# Side-chain replacements at a nanobody interface with an acyl-CoA dehydrogenase domain

Target sequence: MQKLTEERRMIQEAARQFTMDRVLPIANKLDPEKGQIPRELIDEMAELGYFGILIPEEYGGLGLGAYEYCLVAEQLSRGWMSVGSLIARGNGLIGALKGLSPEKKADYLPRMARGECLGAFSLSEPPLSR

Starting nanobody sequence: QVQLVESGGGMVQPGGSLRLSCAASGFPLFLSAMSWVRRAPGKGPEWVSTIRRNKRSTSYAESVEGRFTISRDNAKNTLYLQMNSLKPEDTALYYCAKARNPAEDRDYHYWGQGTQVTVSS

Predicted complex (target, then binder):
Amino acid sequence: MQKLTEERRMIQEAARQFTMDRVLPIANKLDPEKGQIPRELIDEMAELGYFGILIPEEYGGLGLGAYEYCLVAEQLSRGWMSVGSLIARGNGLIGALKGLSPEKKADYLPRMARGECLGAFSLSEPPLSR
Amino acid sequence: QVQLVESGGGMVQPGGSLRLSCAASGFPLFLSAMSWVRRAPGKGPEWVSTIRRNKRSTSYAESVEGRFTISRDNAKNTLYLQMNSLKPEDTALYYCAKARNPAEDRDYHYWGQGTQVTVSS
């Protein structure tokens, strides 16, 4: 059993609560019908910082690590696997972005943290990097 | 749903102290930049103080520097403003505020109902 810090416990509980209150009810309605993730839910996830977990604070992210990412992704996926996969796509691109110029990072990473680079994603898009 | 509820205001004489509280729900407070903003009678909103995820990243309006201290309690998901050496000019309705994006600190999209602070003889 892993010991959680106070902050990590609060991150996990916030994700669990969001999942129970928002993600799961929507998924129960839409997932059996192959429905898309609603824009309103994507916006709420962005406001919680879920697209910027690994993005440095200087670019508008949470500046957290893989452990915190896994805590959030695990909770979201319990409610709706497609939602968990969506934040994996956004957060998983950070490794690919390490080679960008400082100017490109300053342009792109804040938009990713706000969930603004996910509009072209579809359920059939390439697998998220692992 | 993001919800912010301020409390702790009241009447106090000049030189007195008050501690304001802002109970937050719907998000983990410690992951967001949070601000105190005040509105004096007949005036627009005035920024007072901001705290960021890293607690060392606090800032204050010049008019309150050295007298006010912003802080938070992660376990209670609550933001505080300790106000010392209060002046009549500090009389205002005080709000805690949050931007839509947790890293932003100037978009006051979410507000509470406010708590009244009155400093008078």

The target is a bacterial acyl-CoA dehydrogenase/oxidase N-terminal domain-containing protein. Its site comprises a largely hydrophobic helical patch (Glu7, Met10, Ile11, Ala14), Glu47 on another helix, and an acidic, glycine-rich loop from Glu57 to Leu64. The 121-residue binder initially meets the patch with Pro28 and Phe30, target Glu47 with Arg100 and Tyr110, and the loop with Arg53, Pro102 and Ala103.

All structures and outcomes are computed, with effects judged by comparing predicted interfaces rather than by measurement. Numbering is sequential along each chain and follows no antibody scheme. Each step modifies the baseline, the best binder so far.

## CDR3 and the helical patch

Step 1 introduces p.Asn101Asp + p.Tyr110Gln, and the predicted hold on the target is looser. Binder Asp101 settles against target Arg114, which Asn101 only grazes, while Gln110 loses the tyrosine's hydrogen bond to target Glu47. That loss may contribute, but the replacements are not separated, and neither is kept.

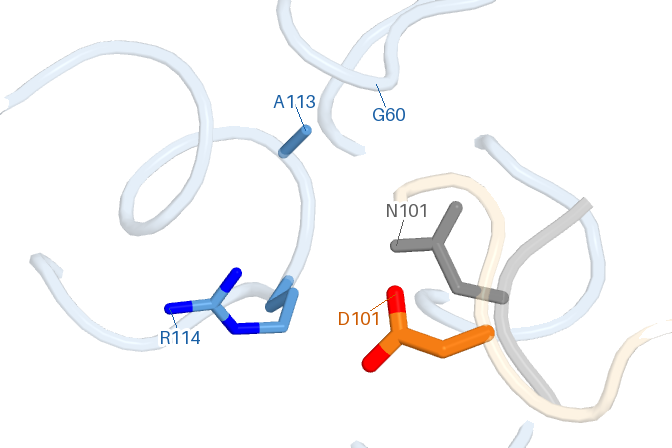
Replacement p.Asn101Asp near target Gly60, Ala113 and Arg114, with the old side chain gray, the new one orange and target residues blue. Each close-up shows one of several predicted models, with close polar atoms joined by dashes; the text goes by what most predictions agree on, which may be fewer bonds.

In step 2, with p.Pro102Asn + p.His109Ser, predicted binding goes up. Binder Pro102 rests on target Glu47 and Leu62, whereas Asn102 lies against Glu57 and Gly60 and hydrogen-bonds to the Gly61 backbone. An amide plausibly suits the exposed backbone of this loop. Binder Ser109 also reaches target Glu47, where histidine has no stable contact. Both replacements enter the baseline.

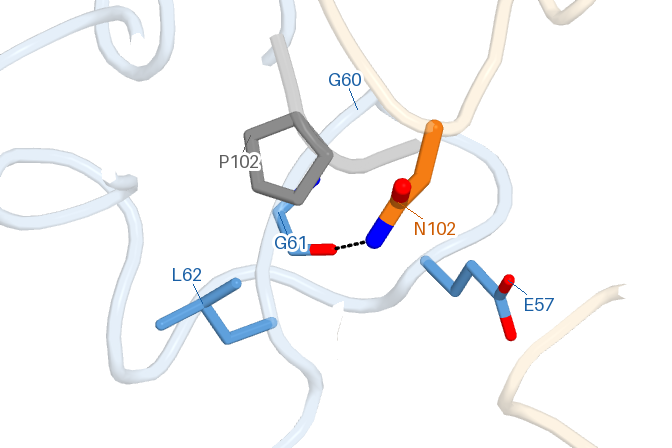
Replacement p.Pro102Asn beside target Glu57, Gly60, Gly61 and Leu62, with the old binder laid onto the new pose.

Swapping in p.Pro28Leu + p.Lys55Glu at step 3 gives a stronger predicted binder. In CDR1, Leu28 covers target Met10, Ile11 and Ala14, as proline does, and may fill this nonpolar surface better. Binder position 55 stays off the target in both forms. The salt bridge to target Glu47 passes from binder Arg100 to Lys98. The pair is carried forward.

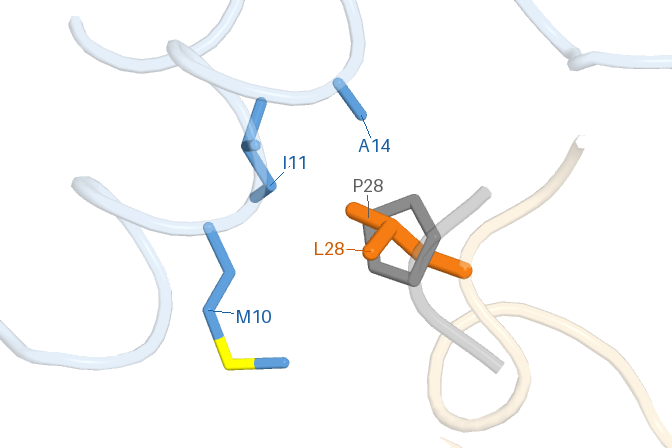
Replacement p.Pro28Leu with target Met10, Ile11 and Ala14.

## CDR2 and the Glu57 loop

Step 4 makes p.Leu29Ile + p.Arg53Met + p.Asp105Pro, and the modelled hold is tighter. Binder Met53 gives up arginine's hydrogen bonds to the target backbone at Leu62 and Gly63. It lies against target Glu57 and Leu62, a reasonable setting for a flexible nonpolar chain, and its own backbone hydrogen-bonds to Glu57. Binder Phe30 regains contact with target Ile11. Binder positions 29 and 105 make no lasting contact but could shape their loops. All three replacements are kept.

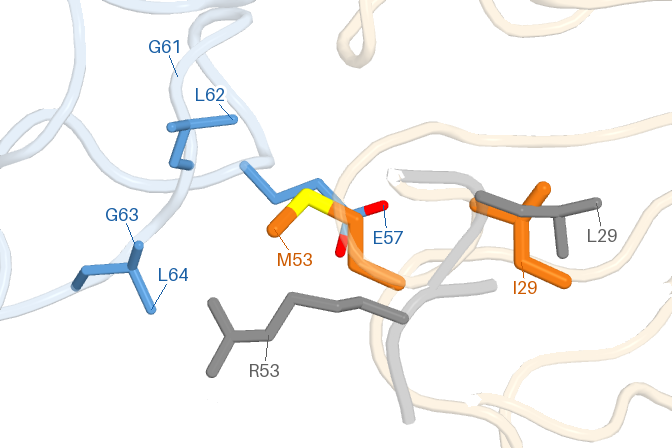
Replacements p.Arg53Met + p.Leu29Ile with target Glu57 and Gly61 to Leu64.

With p.Met53Lys + p.Asn102Phe in step 5, predicted binding stays about level. Binder Lys53 forms a salt bridge to target Glu57 and hydrogen-bonds to the Leu62 and Gly63 backbone. Binder Phe102 trades the bond to target Gly61 for packing against Leu62. Gains and losses may cancel, and the baseline stands.

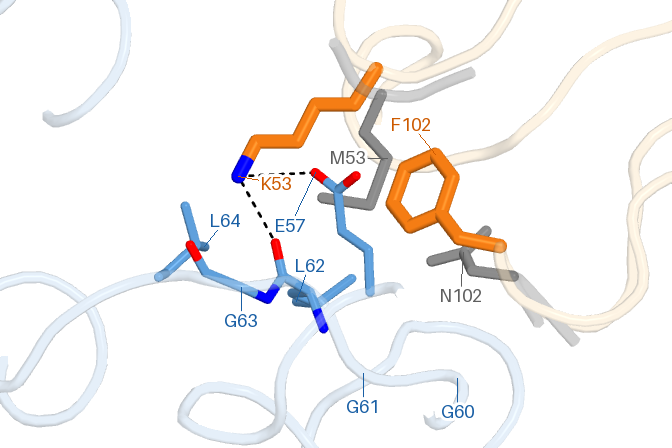
Replacements p.Met53Lys + p.Asn102Phe with target Glu57 and Gly60 to Leu64.

Swapping in p.Arg52Lys + p.Asn54Asp at step 6 leaves a predicted binder of about equal strength. Binder Arg52 loses its packing and salt bridge with target Glu57, and position 54 loses a faint contact there. The bridge therefore appears dispensable in this setting. Neither replacement is adopted.

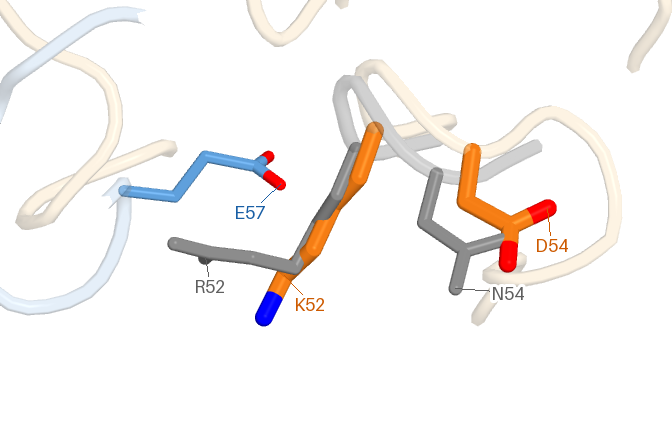
Replacements p.Arg52Lys + p.Asn54Asp near target Glu57.

Step 7 combines p.Phe30Met + p.Met53Arg + p.Ala103Glu, and the computed hold is much looser. Binder Arg53 forms a salt bridge to target Glu57, while Glu103 leaves target Tyr59 for Pro110 and a bridge to Arg114. However, binder positions 30 and 31 both lose target Ile11. New charge pairs may be a poor exchange for hydrophobic packing, and the set is dropped.

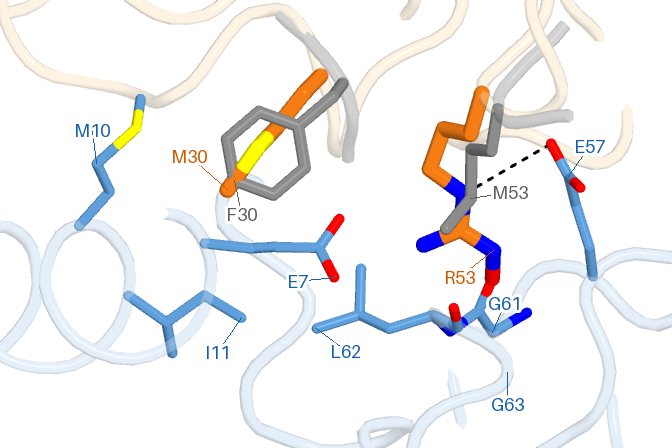
Replacements p.Met53Arg + p.Phe30Met with target Glu7, Met10, Ile11, Glu57 and Leu62.

## Glu47 and the CDR1 edge

Under p.Phe27Ser + p.Asn102Leu + p.Tyr110Trp in step 8, predicted binding falls sharply. Binder Leu102 still meets target Gly60 but lacks the amide that bonds to Gly61. Binder Trp110 hydrogen-bonds to target Glu47, while Lys98 loses its packing and hydrogen bond there. Binder Phe27 only brushes target Leu48, though its ring might support CDR1 internally. The baseline is unchanged.

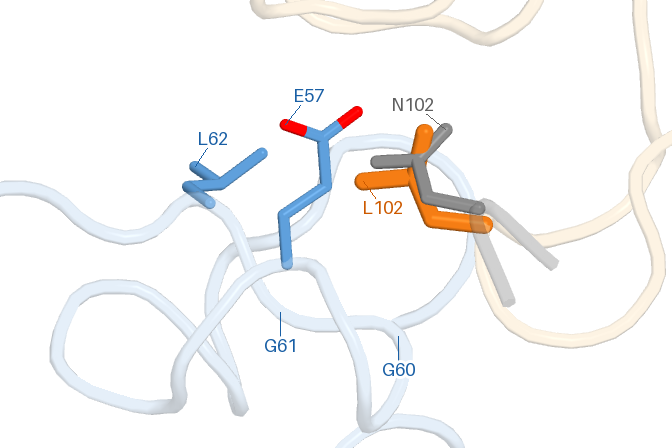
Replacement p.Asn102Leu beside target Glu57, Gly60, Gly61 and Leu62.

Introducing p.Gly26Pro + p.Arg52Phe at step 9 yields a weaker predicted binder. Binder Phe52 cannot form the salt bridge to target Glu57, and Pro26 loses a marginal contact with target Leu48. Because step 6 tolerates losing that bridge, proline's rigidity or a nonpolar residue at position 52 may be responsible. Neither is retained.

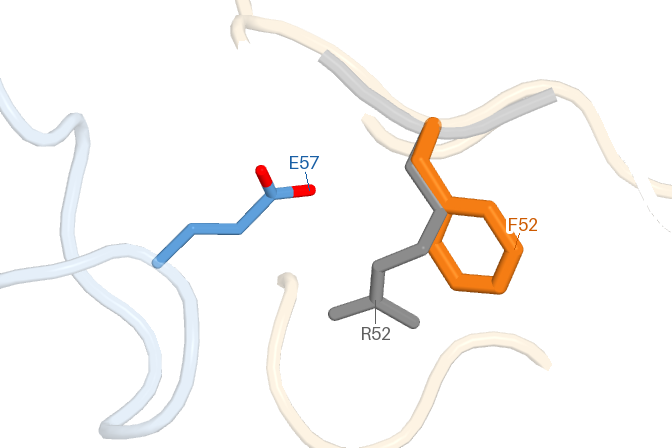
Replacement p.Arg52Phe near target Glu57.

Step 10 applies p.Leu28Ile + p.Arg52Lys + p.Lys98Met, and the expected hold is far looser. In the baseline, these positions engage the target's helical patch, Glu57 and Glu47, respectively. The variant cannot be placed reliably on the target, so contacts offer no explanation, although methionine necessarily removes the charge at position 98. The set is discarded.

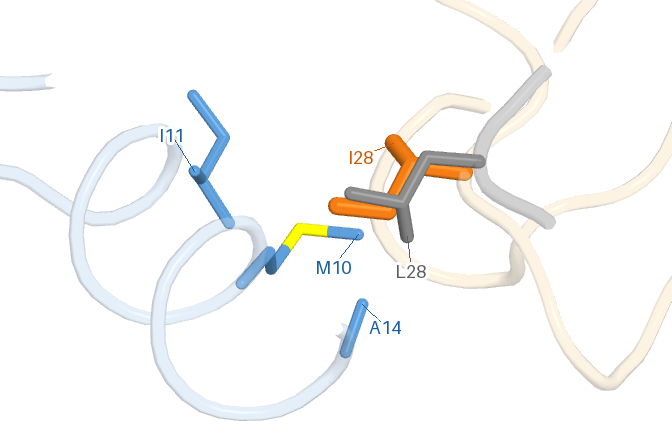
Replacement p.Leu28Ile with target Met10, Ile11 and Ala14.

With p.Gly26Trp + p.Leu31Ser in step 11, modelled binding drops steeply. Binder Trp26 reaches target Phe18, Asp21 and Arg22, hydrogen-bonding to Asp21. Binder Leu31 spans target Ile11 and Leu62, whereas the small, polar serine merely skims Leu62. Binder Lys98 also loses packing against target Glu47. Added peripheral contact apparently fails to compensate, and the baseline stays.

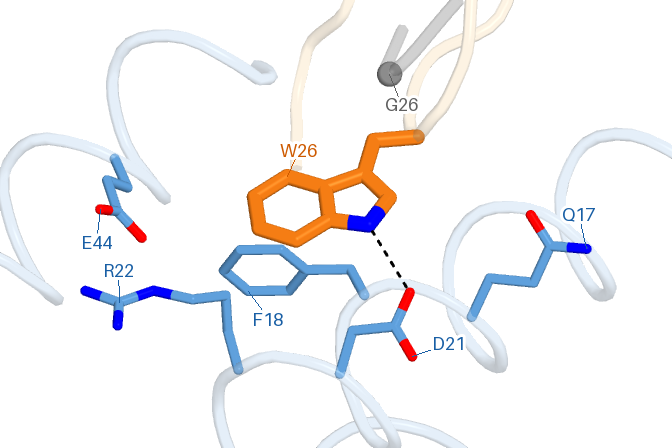
Replacement p.Gly26Trp with target Gln17, Phe18, Asp21, Arg22 and Glu44.

## The target loop and its surroundings

Swapping in p.Met53Trp + p.Ala103Val at step 12 leaves a much weaker predicted binder. Binder Trp53 touches target Glu57 but loses the backbone hydrogen bond and the Leu62 contact. Binder Val103 shifts from target Tyr59 to Gly60 and Pro110. Binder Leu31, Lys98 and Asn102 also lose contacts, suggesting that the added bulk disturbs the wider fit. Both replacements are dropped.

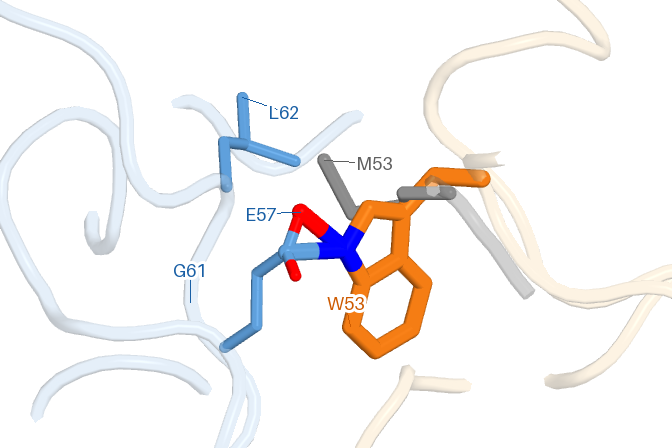
Replacement p.Met53Trp beside target Glu57, Gly61 and Leu62.

Step 13 pairs p.Met53Lys + p.Asn102His, and the predicted hold is looser. Binder Lys53 again forms a salt bridge to target Glu57, while His102 keeps Glu57 but loses Gly60 and Gly61. This variant differs from step 5 only at position 102, so phenylalanine outperforms histidine alongside Lys53, perhaps because it reaches target Leu62. The baseline is retained.

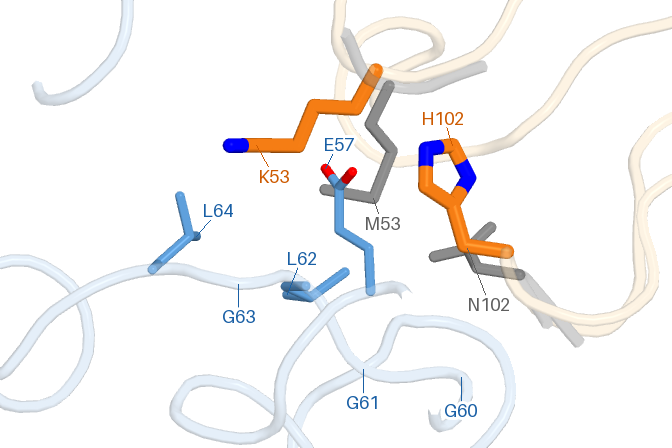
Replacements p.Met53Lys + p.Asn102His with target Glu57 and Gly60 to Leu64.

With p.Leu28Phe + p.Ala103Leu in step 14, computed binding goes far down. Binder Leu103 keeps target Tyr59 and adds Pro110, but Phe28 and Leu31 both lack the baseline's contact with target Ile11. Binder Met53 loses its backbone hydrogen bond, and at target Glu47, binder Arg100 and Tyr110 gain interactions as Lys98 loses packing. The larger side chains may fit poorly, and neither is kept.

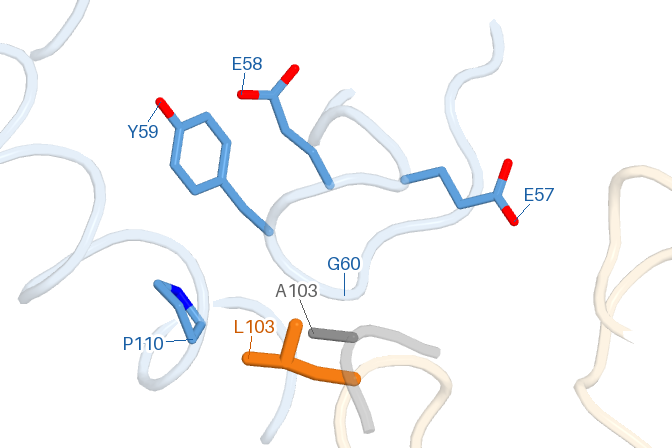
Replacement p.Ala103Leu with target Glu57 to Gly60 and Pro110.

Introducing p.Gly26Pro + p.Arg52Leu at step 15 produces a weaker predicted binder. Binder Pro26 only grazes target Ala14 and Leu48, and Leu52 loses target Glu57. Binder Phe30, Met53 and Asn102 also give up interactions. Proline is shared with step 9 and could explain both outcomes, but it is never tested alone. The pair is not adopted.

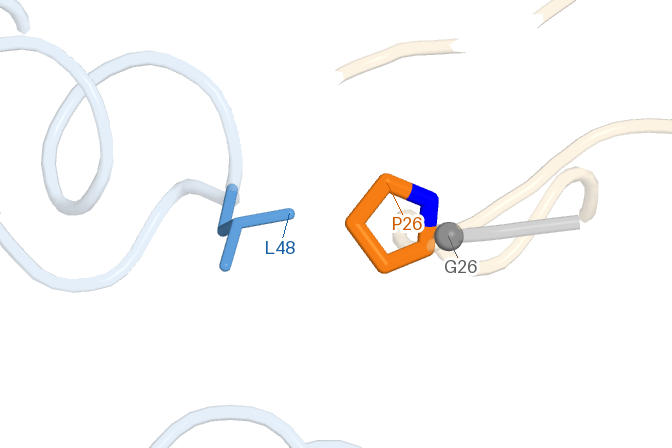
Replacement p.Gly26Pro near target Leu48.

## The whole interface

The best design is the step 4 baseline, carrying p.Pro28Leu + p.Leu29Ile + p.Arg53Met + p.Lys55Glu + p.Pro102Asn + p.Asp105Pro + p.His109Ser. Its predicted binding is far better than that of the start, and its interface is modelled with confidence.

Final sequence: QVQLVESGGGMVQPGGSLRLSCAASGFLIFLSAMSWVRRAPGKGPEWVSTIRMNERSTSYAESVEGRFTISRDNAKNTLYLQMNSLKPEDTALYYCAKARNNAEPRDYSYWGQGTQVTVSS

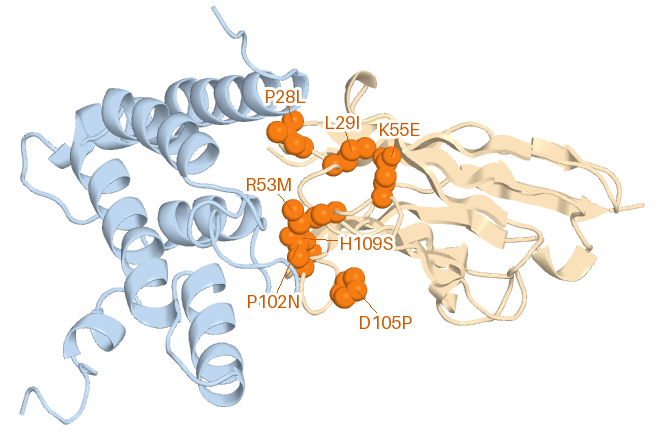
The final complex, with the target pale blue, the binder pale orange and side chains that differ from the start as orange spheres.

The predictions favor hydrophobic binder residues Leu28, Phe30 and Leu31 around target Ile11; every variant seen to lose the Leu31 contact there fares much worse. At target Glu47, they favor a positive charge from binder Lys98, supported by Ser109 and Tyr110. Along the target loop, they favor flexible Met53, hydrogen-bonding Asn102 and small Ala103 in the binder, although Lys53 with Phe102 does about as well. Binder Arg52 pairs with target Glu57 but appears replaceable by lysine, at least alongside Asp54.

The predictions disfavor binders that enlarge Ala103, replace Gly26, place aromatic bulk at position 28 or 53, or exchange packing on target Ile11 for peripheral contacts. Because the replacements come in groups, these preferences for individual positions remain inferences.